The target was the twitching motility protein PilT from Nostocales, possibly a single domain of it, and the binder was a nanobody.

Target sequence: MGIIDAIQGNRVYLDTNIWIYALEGYPEYFQDLTQLFQRITQGDLTAVTSELSLAEALVKPFQNQNLRQQQIYKQFISNSKNLSVISISRDILIEASQLRANVNIKLPDAIHAATAKLTLCSTFLTNDKRFQSVPNISVVLLSQTYSP

Starting nanobody: DVQLVESGGGLVNPGGSLRLSCAASGRGFSTHNSGWFRQAPGKEREFVVAINYVGLTLDAVSLEGRFTISRDNAKNTVYLQINSLRPEDTAVYYCASARASRDVDFLDEESYDYWGQGTLVTVSS

Predicted starting complex, target first:
């Protein structure tokens, strides 16, 4: 069973760890992520993420003074035909606060969930099980679609 | 074991465009990182552009975006689109690939295991 079989609809939210796995090359996810990004490139899926994903992904490359990784993340996590990188708006912050009032998740995770909800993503792709407690979001865990 | 064959080289006028193809045979090419390098007469081979296994592309900053890489996994083929050709672009162009792995330096020739024979692009003066 692959990731494509688990994704519902045609709009998928990618949280920060999905970008890290794809760009830093985690072998256990190569096949699933290749299929995912092929569908996005072909236009069969539309991907959504937050500018927060860029901020979270850049920390390690800055700490390591890795200029090439910094360039890769800045270039890959940017708006394109089938990828929307959403600014953190006031409406997103208000929704994130409401989620945190009812679900035990940290503010960065709530911003991701709020962004997915307000952009009407049909699937939320992550490896963090805590997103499963967020109401009205269809969560897919990448580790549970993994086929060794 | 992947074998790479470049095609599409030839003589072009300055300001023209050219598309090179790199056809791969073998299994697993869709999970490879691929790149284009070039070697002008009397110079060392240099990085031009790369595409990773998920489709992220990187180019040499000095080439000012004139070089675009793309991939068609259904055809096991990687392409190089060269626009606004200049005489200094005259070189043998090489396709390279390697299976994706952690912490890859895409710009480093040592990161690529498979290489084509090269195709010559000549830009007339």
């Amino acid at each position: 069973m692959g990731i494509i079989d688990a994704i519902q609809g045609n709009r998928v939210y990618l949280d920060t760890n999905i970008w890290i796995y794809a760009l830093e090359g985690y072998p256990e996810y190569f096949q699933d992520l290749t299929q995912l990004f092929q569908r996005i490139t072909q236009g069969d899926l539309t991907a959504v993420t937050s500018e927060l994903s860029l901020a979270e992904a850049l920390v390690k490359p800055f700490q390591n003074q890795n200029l090439r990784q910094q360039q890769i993340y800045k270039q890959f996590i940017s708006n394109s035909k089938n990828l929307s990188v959403i600014s953190i708006s006031r409406d997103i912050l208000i929704e994130a606060s409401q989620l945190r009032a009812n679900v035990n998740i940290k503010l960065p995770d709530a911003i991701h969930a709020a962004t997915a909800k307000l952009t009407l993503c049909s699937t939320f792709l992550t490896n963090d099980k805590r997103f499963q407690s967020v109401p009205n979001i269809s969560v897919v865990l990448l580790s549970q679609t993994y086929s060794p | 074991d992947v074998q790479l064959v470049e095609s599409g080289g030839g003589l072009v006028n300055p300001g023209g465009s050219l598309r090179l193809s790199c056809a791969a045979s073998g299994r697993g090419f869709s999970t490879h990182n691929s790149g284009w390098f070039r070697q002008a007469p009397g110079k060392e081979r240099e990085f031009v552009v790369a595409i990773n296994y998920v489709g992220l592309t990187l180019d040499a900053v000095s080439l000012e975006g004139r070089f675009t890489i793309s991939r068609d996994n259904a055809k096991n083929t990687v392409y190089l689109q060269i626009n606004s050709l200049r005489p200094e672009d005259t070189a043998v162009y090489y396709c390279a690939s390697a299976r994706a792995s952690r912490d890859v330096d895409f710009l480093d020739e040592e990161s690529y295991d498979y290489w084509g024979q090269g195709t010559l692009v000549t830009v007339s003066s």

Residues are numbered sequentially along each chain, not by an antibody scheme. The site was mostly helical, combining hydrophobic residues such as A22, L23, F30, F37, I72 and F76 with polar ones such as E24, R68 and Q75. The nanobody approached it through CDR2 and CDR3. All structures and outcomes here were predicted by modelling, and none was tested experimentally. Each trial was built on and compared with the best design so far, called the reference.

## Trial 1: S101L+R102M

S101L+R102M seemed inconsequential for predicted binding. In CDR3, leucine 101 only grazed the target's E24, G25 and F30, as serine had. Methionine 102 gave up arginine's packing against target Y26 but formed a backbone hydrogen bond with E24, perhaps an even trade.

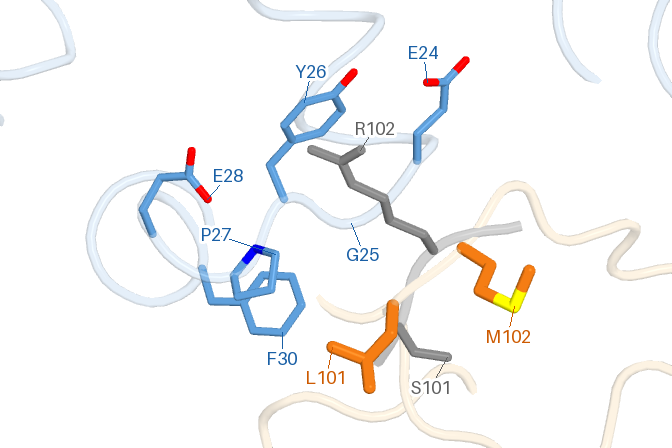
S101L+R102M near E24, Y26 and F30, with old side chains gray, new ones orange and target residues blue. Throughout, dashed lines are the polar contacts of just the one model drawn; the text counts only contacts that most of the models share.

## Trial 2: Y53G+S101V+R102S

The computed verdict on Y53G+S101V+R102S was detrimental, and the binder could not be placed reliably. Y53 in CDR2 had lain against target A22 and F30 and hydrogen-bonded to the backbone of Y21 and A22. Glycine has no side chain to do either, a plausible cause, although the CDR3 swaps may have contributed.

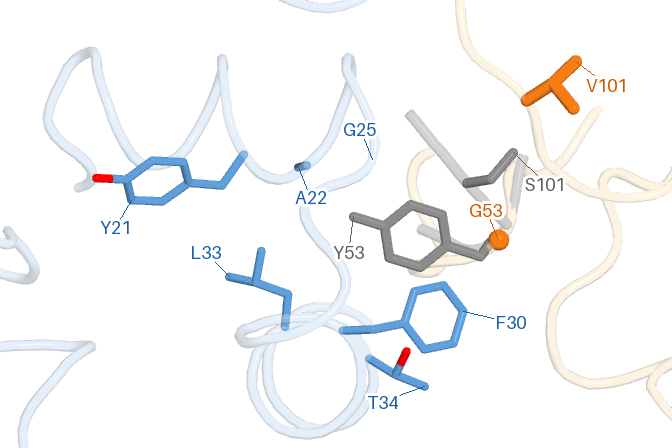
Y53G and S101V near target Y21, A22 and F30.

## Trial 3: R102Y

With R102Y in place, predicted binding was weaker than for the reference. Tyrosine kept the contact with target Y26, added packing and a backbone hydrogen bond at E24, and hydrogen-bonded to K60. These richer contacts did not explain the decline.

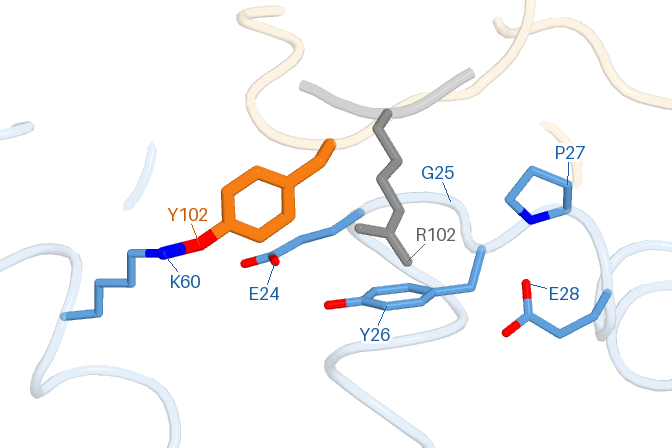
R102Y near target E24, Y26 and K60.

## Trial 4: T31Y

Carrying T31Y, the binder was predicted to bind better. Threonine in CDR1 had made no lasting contact, whereas the longer tyrosine reached target F30 and Q31, probably helping by covering an exposed aromatic surface. The binder's F106 also gained target F76, while Y53 lost its hydrogen bond to A22. This variant became the reference.

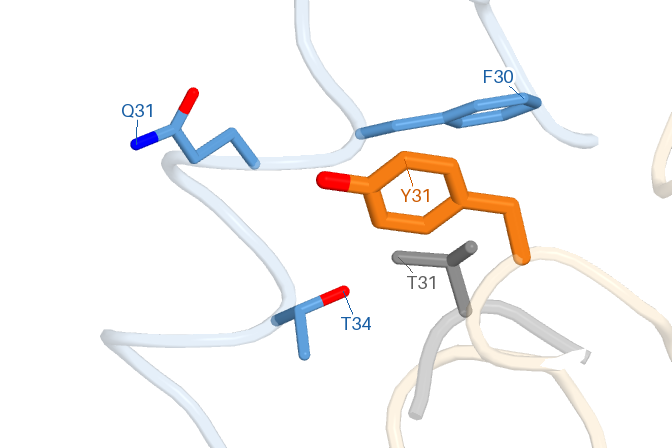
T31Y near target F30, Q31 and T34.

## Trial 5: Y53K+A100T+D103N

Y53K+A100T+D103N appeared strongly unfavorable to predicted binding. Lysine 53 kept target F30 but lost tyrosine's hold on Y21, A22 and G25, and threonine 100 lost alanine's contact with F30. The pose shifted, and the binder's Y31 and R102 came away from their partners. Asparagine 103 removed a negative charge near target E24, but any benefit was apparently outweighed.

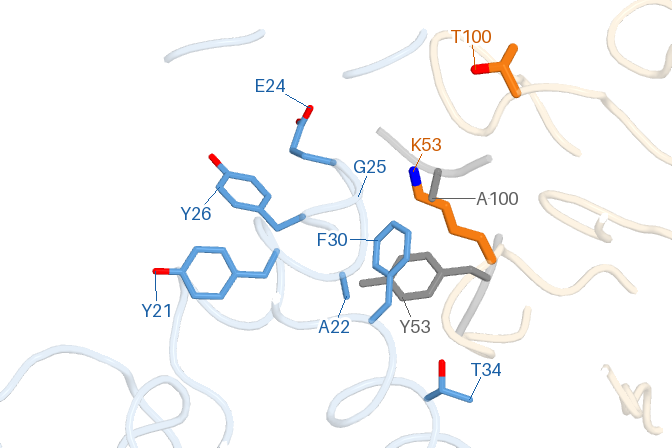
Y53K and A100T near target Y21, A22 and F30.

## Trial 6: S101L+L107R

The modelled verdict on S101L+L107R was strongly detrimental. L107 in CDR3 had rested against target R68 and I72; arginine replaced this with a hydrogen bond to Q71. The binder's L58 and F106 also lost I72, and A100 lost F30. Position 101 stayed peripheral, so the likelier cause was a positive charge replacing a hydrophobic side chain beside the positive R68.

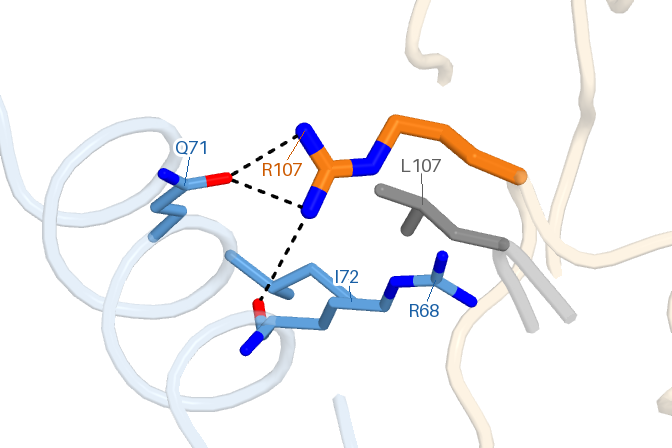
L107R near target R68, Q71 and I72.

## Trial 7: Y31E+N52M+S101L

With Y31E+N52M+S101L in place, predicted binding was about the same as for the reference. Glutamate 31 kept target F30 but lost Q31. In CDR2, methionine 52 exchanged asparagine's hydrogen bond to the A22 backbone for hydrophobic contact with L23 and F76, while Y53 regained its bond to A22. Leucine 101 remained marginal. Gains and losses may have cancelled.

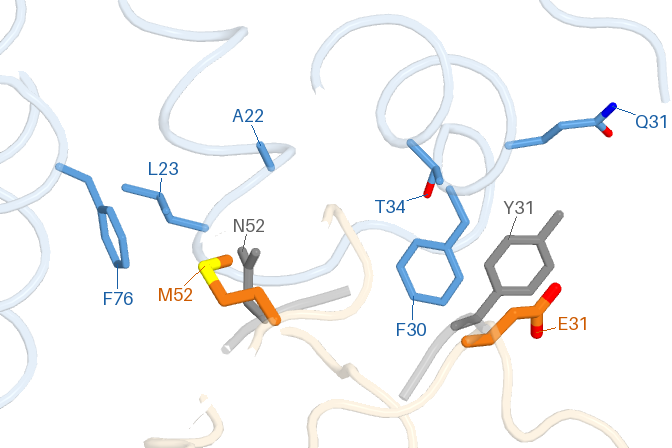
Y31E and N52M near target A22, L23, F30 and F76.

## Trial 8: R99K

Carrying R99K, the binder was expected to bind like the reference. Both CDR3 side chains leaned against target F30, suggesting that either long, positively charged residue could serve.

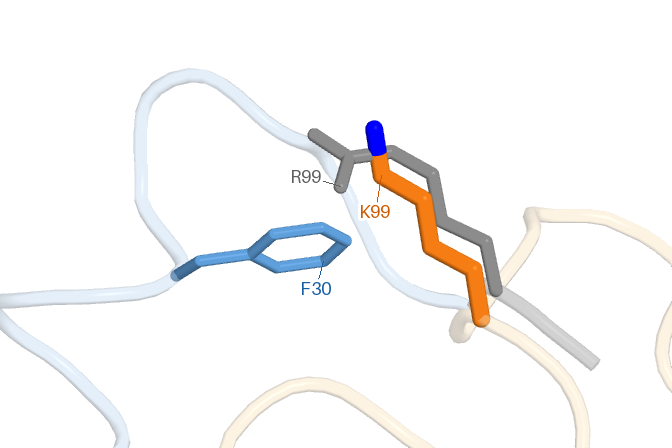
R99K beside target F30.

## Trial 9: S30R+D103G

S30R+D103G seemed favorable to predicted binding and gave the next reference. Arginine 30 in CDR1 merely brushed target T34, where serine had made no stable contact. Glycine 103 removed the aspartate beside target E24, presumably easing repulsion and letting CDR3 settle differently. The binder's S101 gained P27 and V104 gained L23 and Q69, although R102 lost Y26. Neither swap was tested alone.

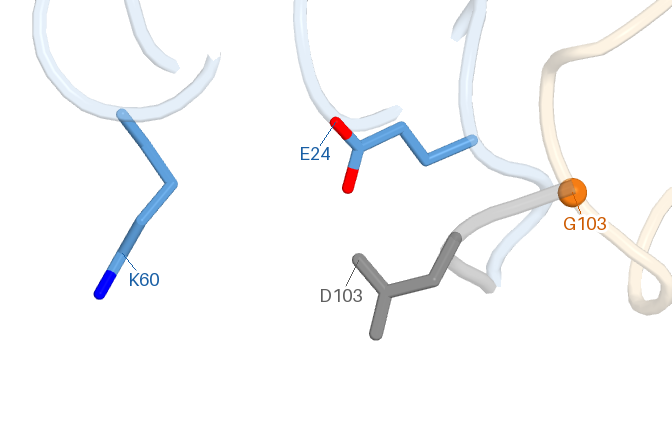
D103G near target E24 and K60.

## Trial 10: R30W+G103S

The computed verdict on R30W+G103S was detrimental. Tryptophan 30 found no lasting partner, serine 103 only skimmed target E24, and the binder's V104 lost L23 and I72. Serine is uncharged, so glycine's small size or backbone freedom may have mattered too, though losing R30 could also have been responsible.

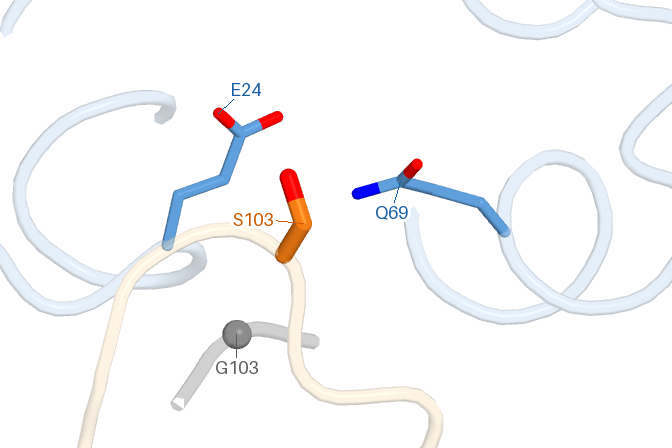
G103S near target E24 and Q69.

## Trial 11: F106H

With F106H in place, predicted binding was essentially unchanged. Phenylalanine in CDR3 had nestled against target I72 and F76, whereas the more polar histidine only grazed I72. The binder's N52 also lost its hydrogen bond to A22. The contacts did not reveal why these losses were tolerated.

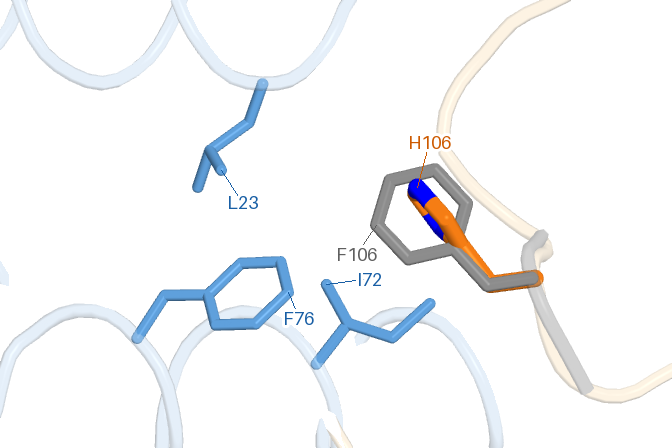
F106H near target L23, I72 and F76.

## Trial 12: S101R+F106H+L107F

Carrying S101R+F106H+L107F, the binder was predicted to bind better, and it became the reference. Phenylalanine 107 kept leucine's contacts with target R68 and I72 and extended to Q71, while histidine 106 now lay against both I72 and F76. Arginine 101 lost P27, and the binder's V104 loosened, but CDR2 gained: N52 reached F76, L56 reached W19, and the D59 backbone bonded to Q75. Since F106H alone had been neutral, the gain probably required another swap, plausibly the broader ring at 107.

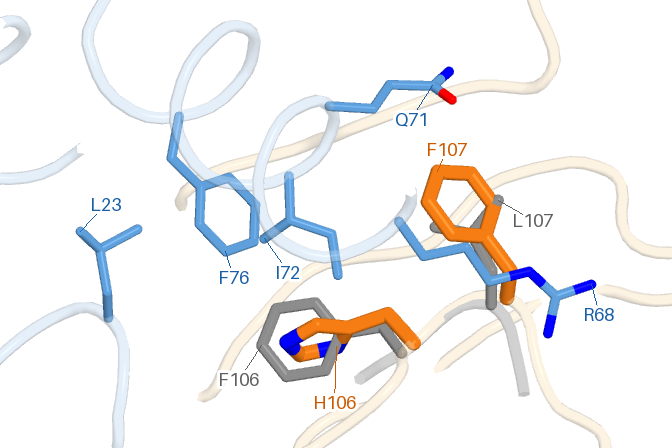
F106H and L107F near target R68, Q71, I72 and F76.

## Trial 13: N52W+H106I

N52W+H106I appeared highly unfavorable to predicted binding. Tryptophan 52 contacted target L23, I72 and F76 and moved its hydrogen bond from the backbone of A22 to that of L23. However, isoleucine 106 lost F76 and scarcely met I72, while the binder's L56 lost W19, L58 lost F76 and D59 lost Q75. Tryptophan may have crowded its neighbors where the slimmer methionine had fitted, but the swaps were not separated.

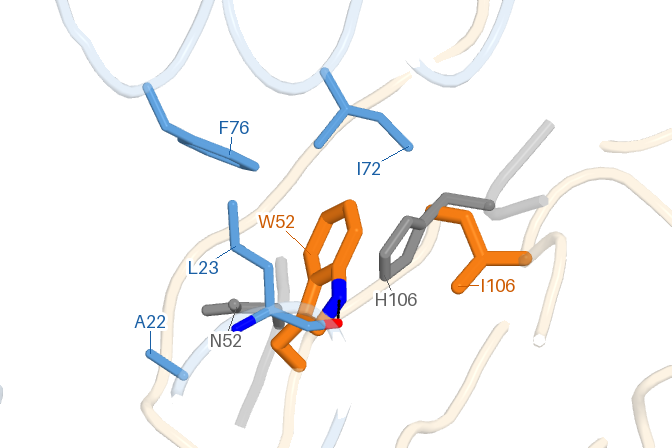
N52W+H106I near target A22, L23, I72 and F76.

## Trial 14: L56R+R102D+V104I

The modelled verdict on L56R+R102D+V104I was severely detrimental, with no dependable pose. L56 in CDR2 had sat among target W19, F37 and F76, an aromatic setting ill suited to a charge. R102 had lain against E24 and Y26, where aspartate risked repulsion from E24. Either swap could account for the result; V104 had been only marginally engaged.

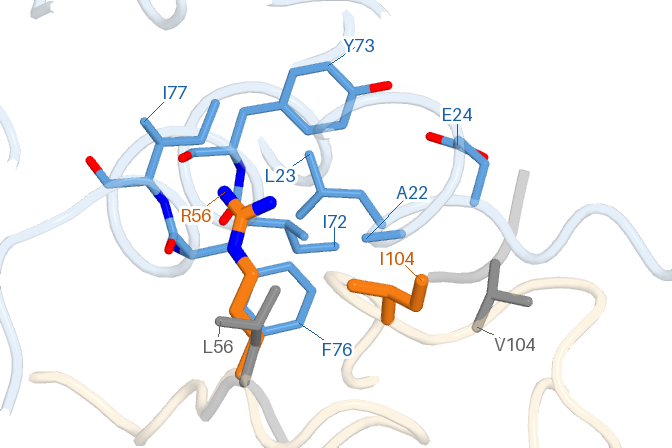
L56R and V104I, laid onto the reference pose, near target L23, E24, I72 and F76.

## Trial 15: Y31I+Y53D+L56I

With Y31I+Y53D+L56I in place, predicted binding was much weaker, and the pose was again uncertain. The swaps removed both binder tyrosines flanking target F30, put a charge near A22, and changed the branching of the residue facing W19, F37 and F76. Their individual costs remained unknown.

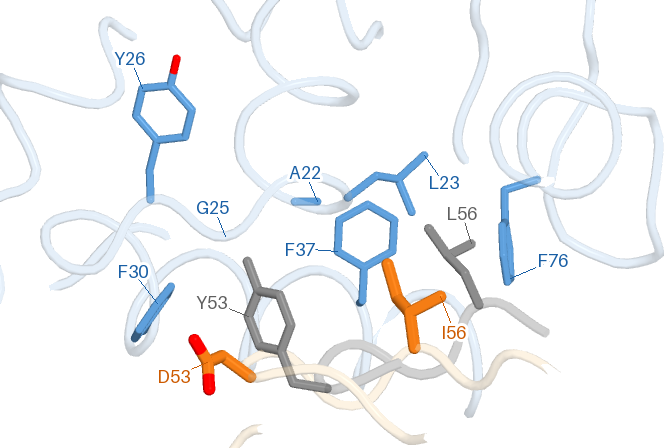
Y53D and L56I near target A22, F30, F37 and F76.

## The final design

The best design came from trial 12 and carried S30R+T31Y+S101R+D103G+F106H+L107F. It was predicted to bind far better than the starting nanobody, with a confidently modelled interface.

Final sequence: DVQLVESGGGLVNPGGSLRLSCAASGRGFRYHNSGWFRQAPGKEREFVVAINYVGLTLDAVSLEGRFTISRDNAKNTVYLQINSLRPEDTAVYYCASARARRGVDHFDEESYDYWGQGTLVTVSS

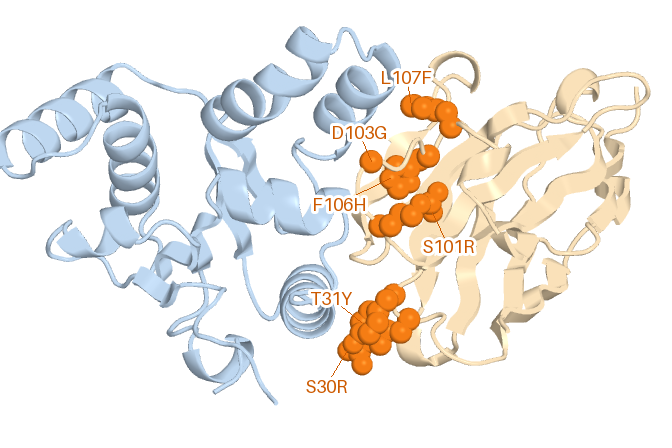
The final complex, with the target pale blue, the binder pale orange and side chains that differ from the start as orange spheres.

## What the target wanted

The predictions favored covering two hydrophobic areas. Around target F30 lay the binder's Y31, Y53, R99 and A100. Tyrosine at 31 was the only swap shown to help by itself, and lysine served as well as arginine at 99. Every variant lacking Y53, which combined ring packing with a hydrogen bond to the target backbone, fared worse, though always alongside other swaps.

Across target W19, F37, I72 and F76, the predictions favored keeping the binder's hydrophobic V54, L56 and L58, with phenylalanine or histidine at 106 and a hydrophobic residue, probably best phenylalanine, at 107. Hydrogen bonds from the binder's N52 and D59 and a salt bridge from D105 to target R68 completed this side. Beside target E24, the preferred design kept arginine at 102 and had glycine at 103, while position 101 accepted varied side chains.

The predictions argued against tyrosine at 102 and, less directly, against acidic residues near target E24, charges at binder positions 53, 56 and 107, and tryptophan at 52. New contacts at a swapped residue were no guarantee of improvement, especially when its neighbors lost theirs.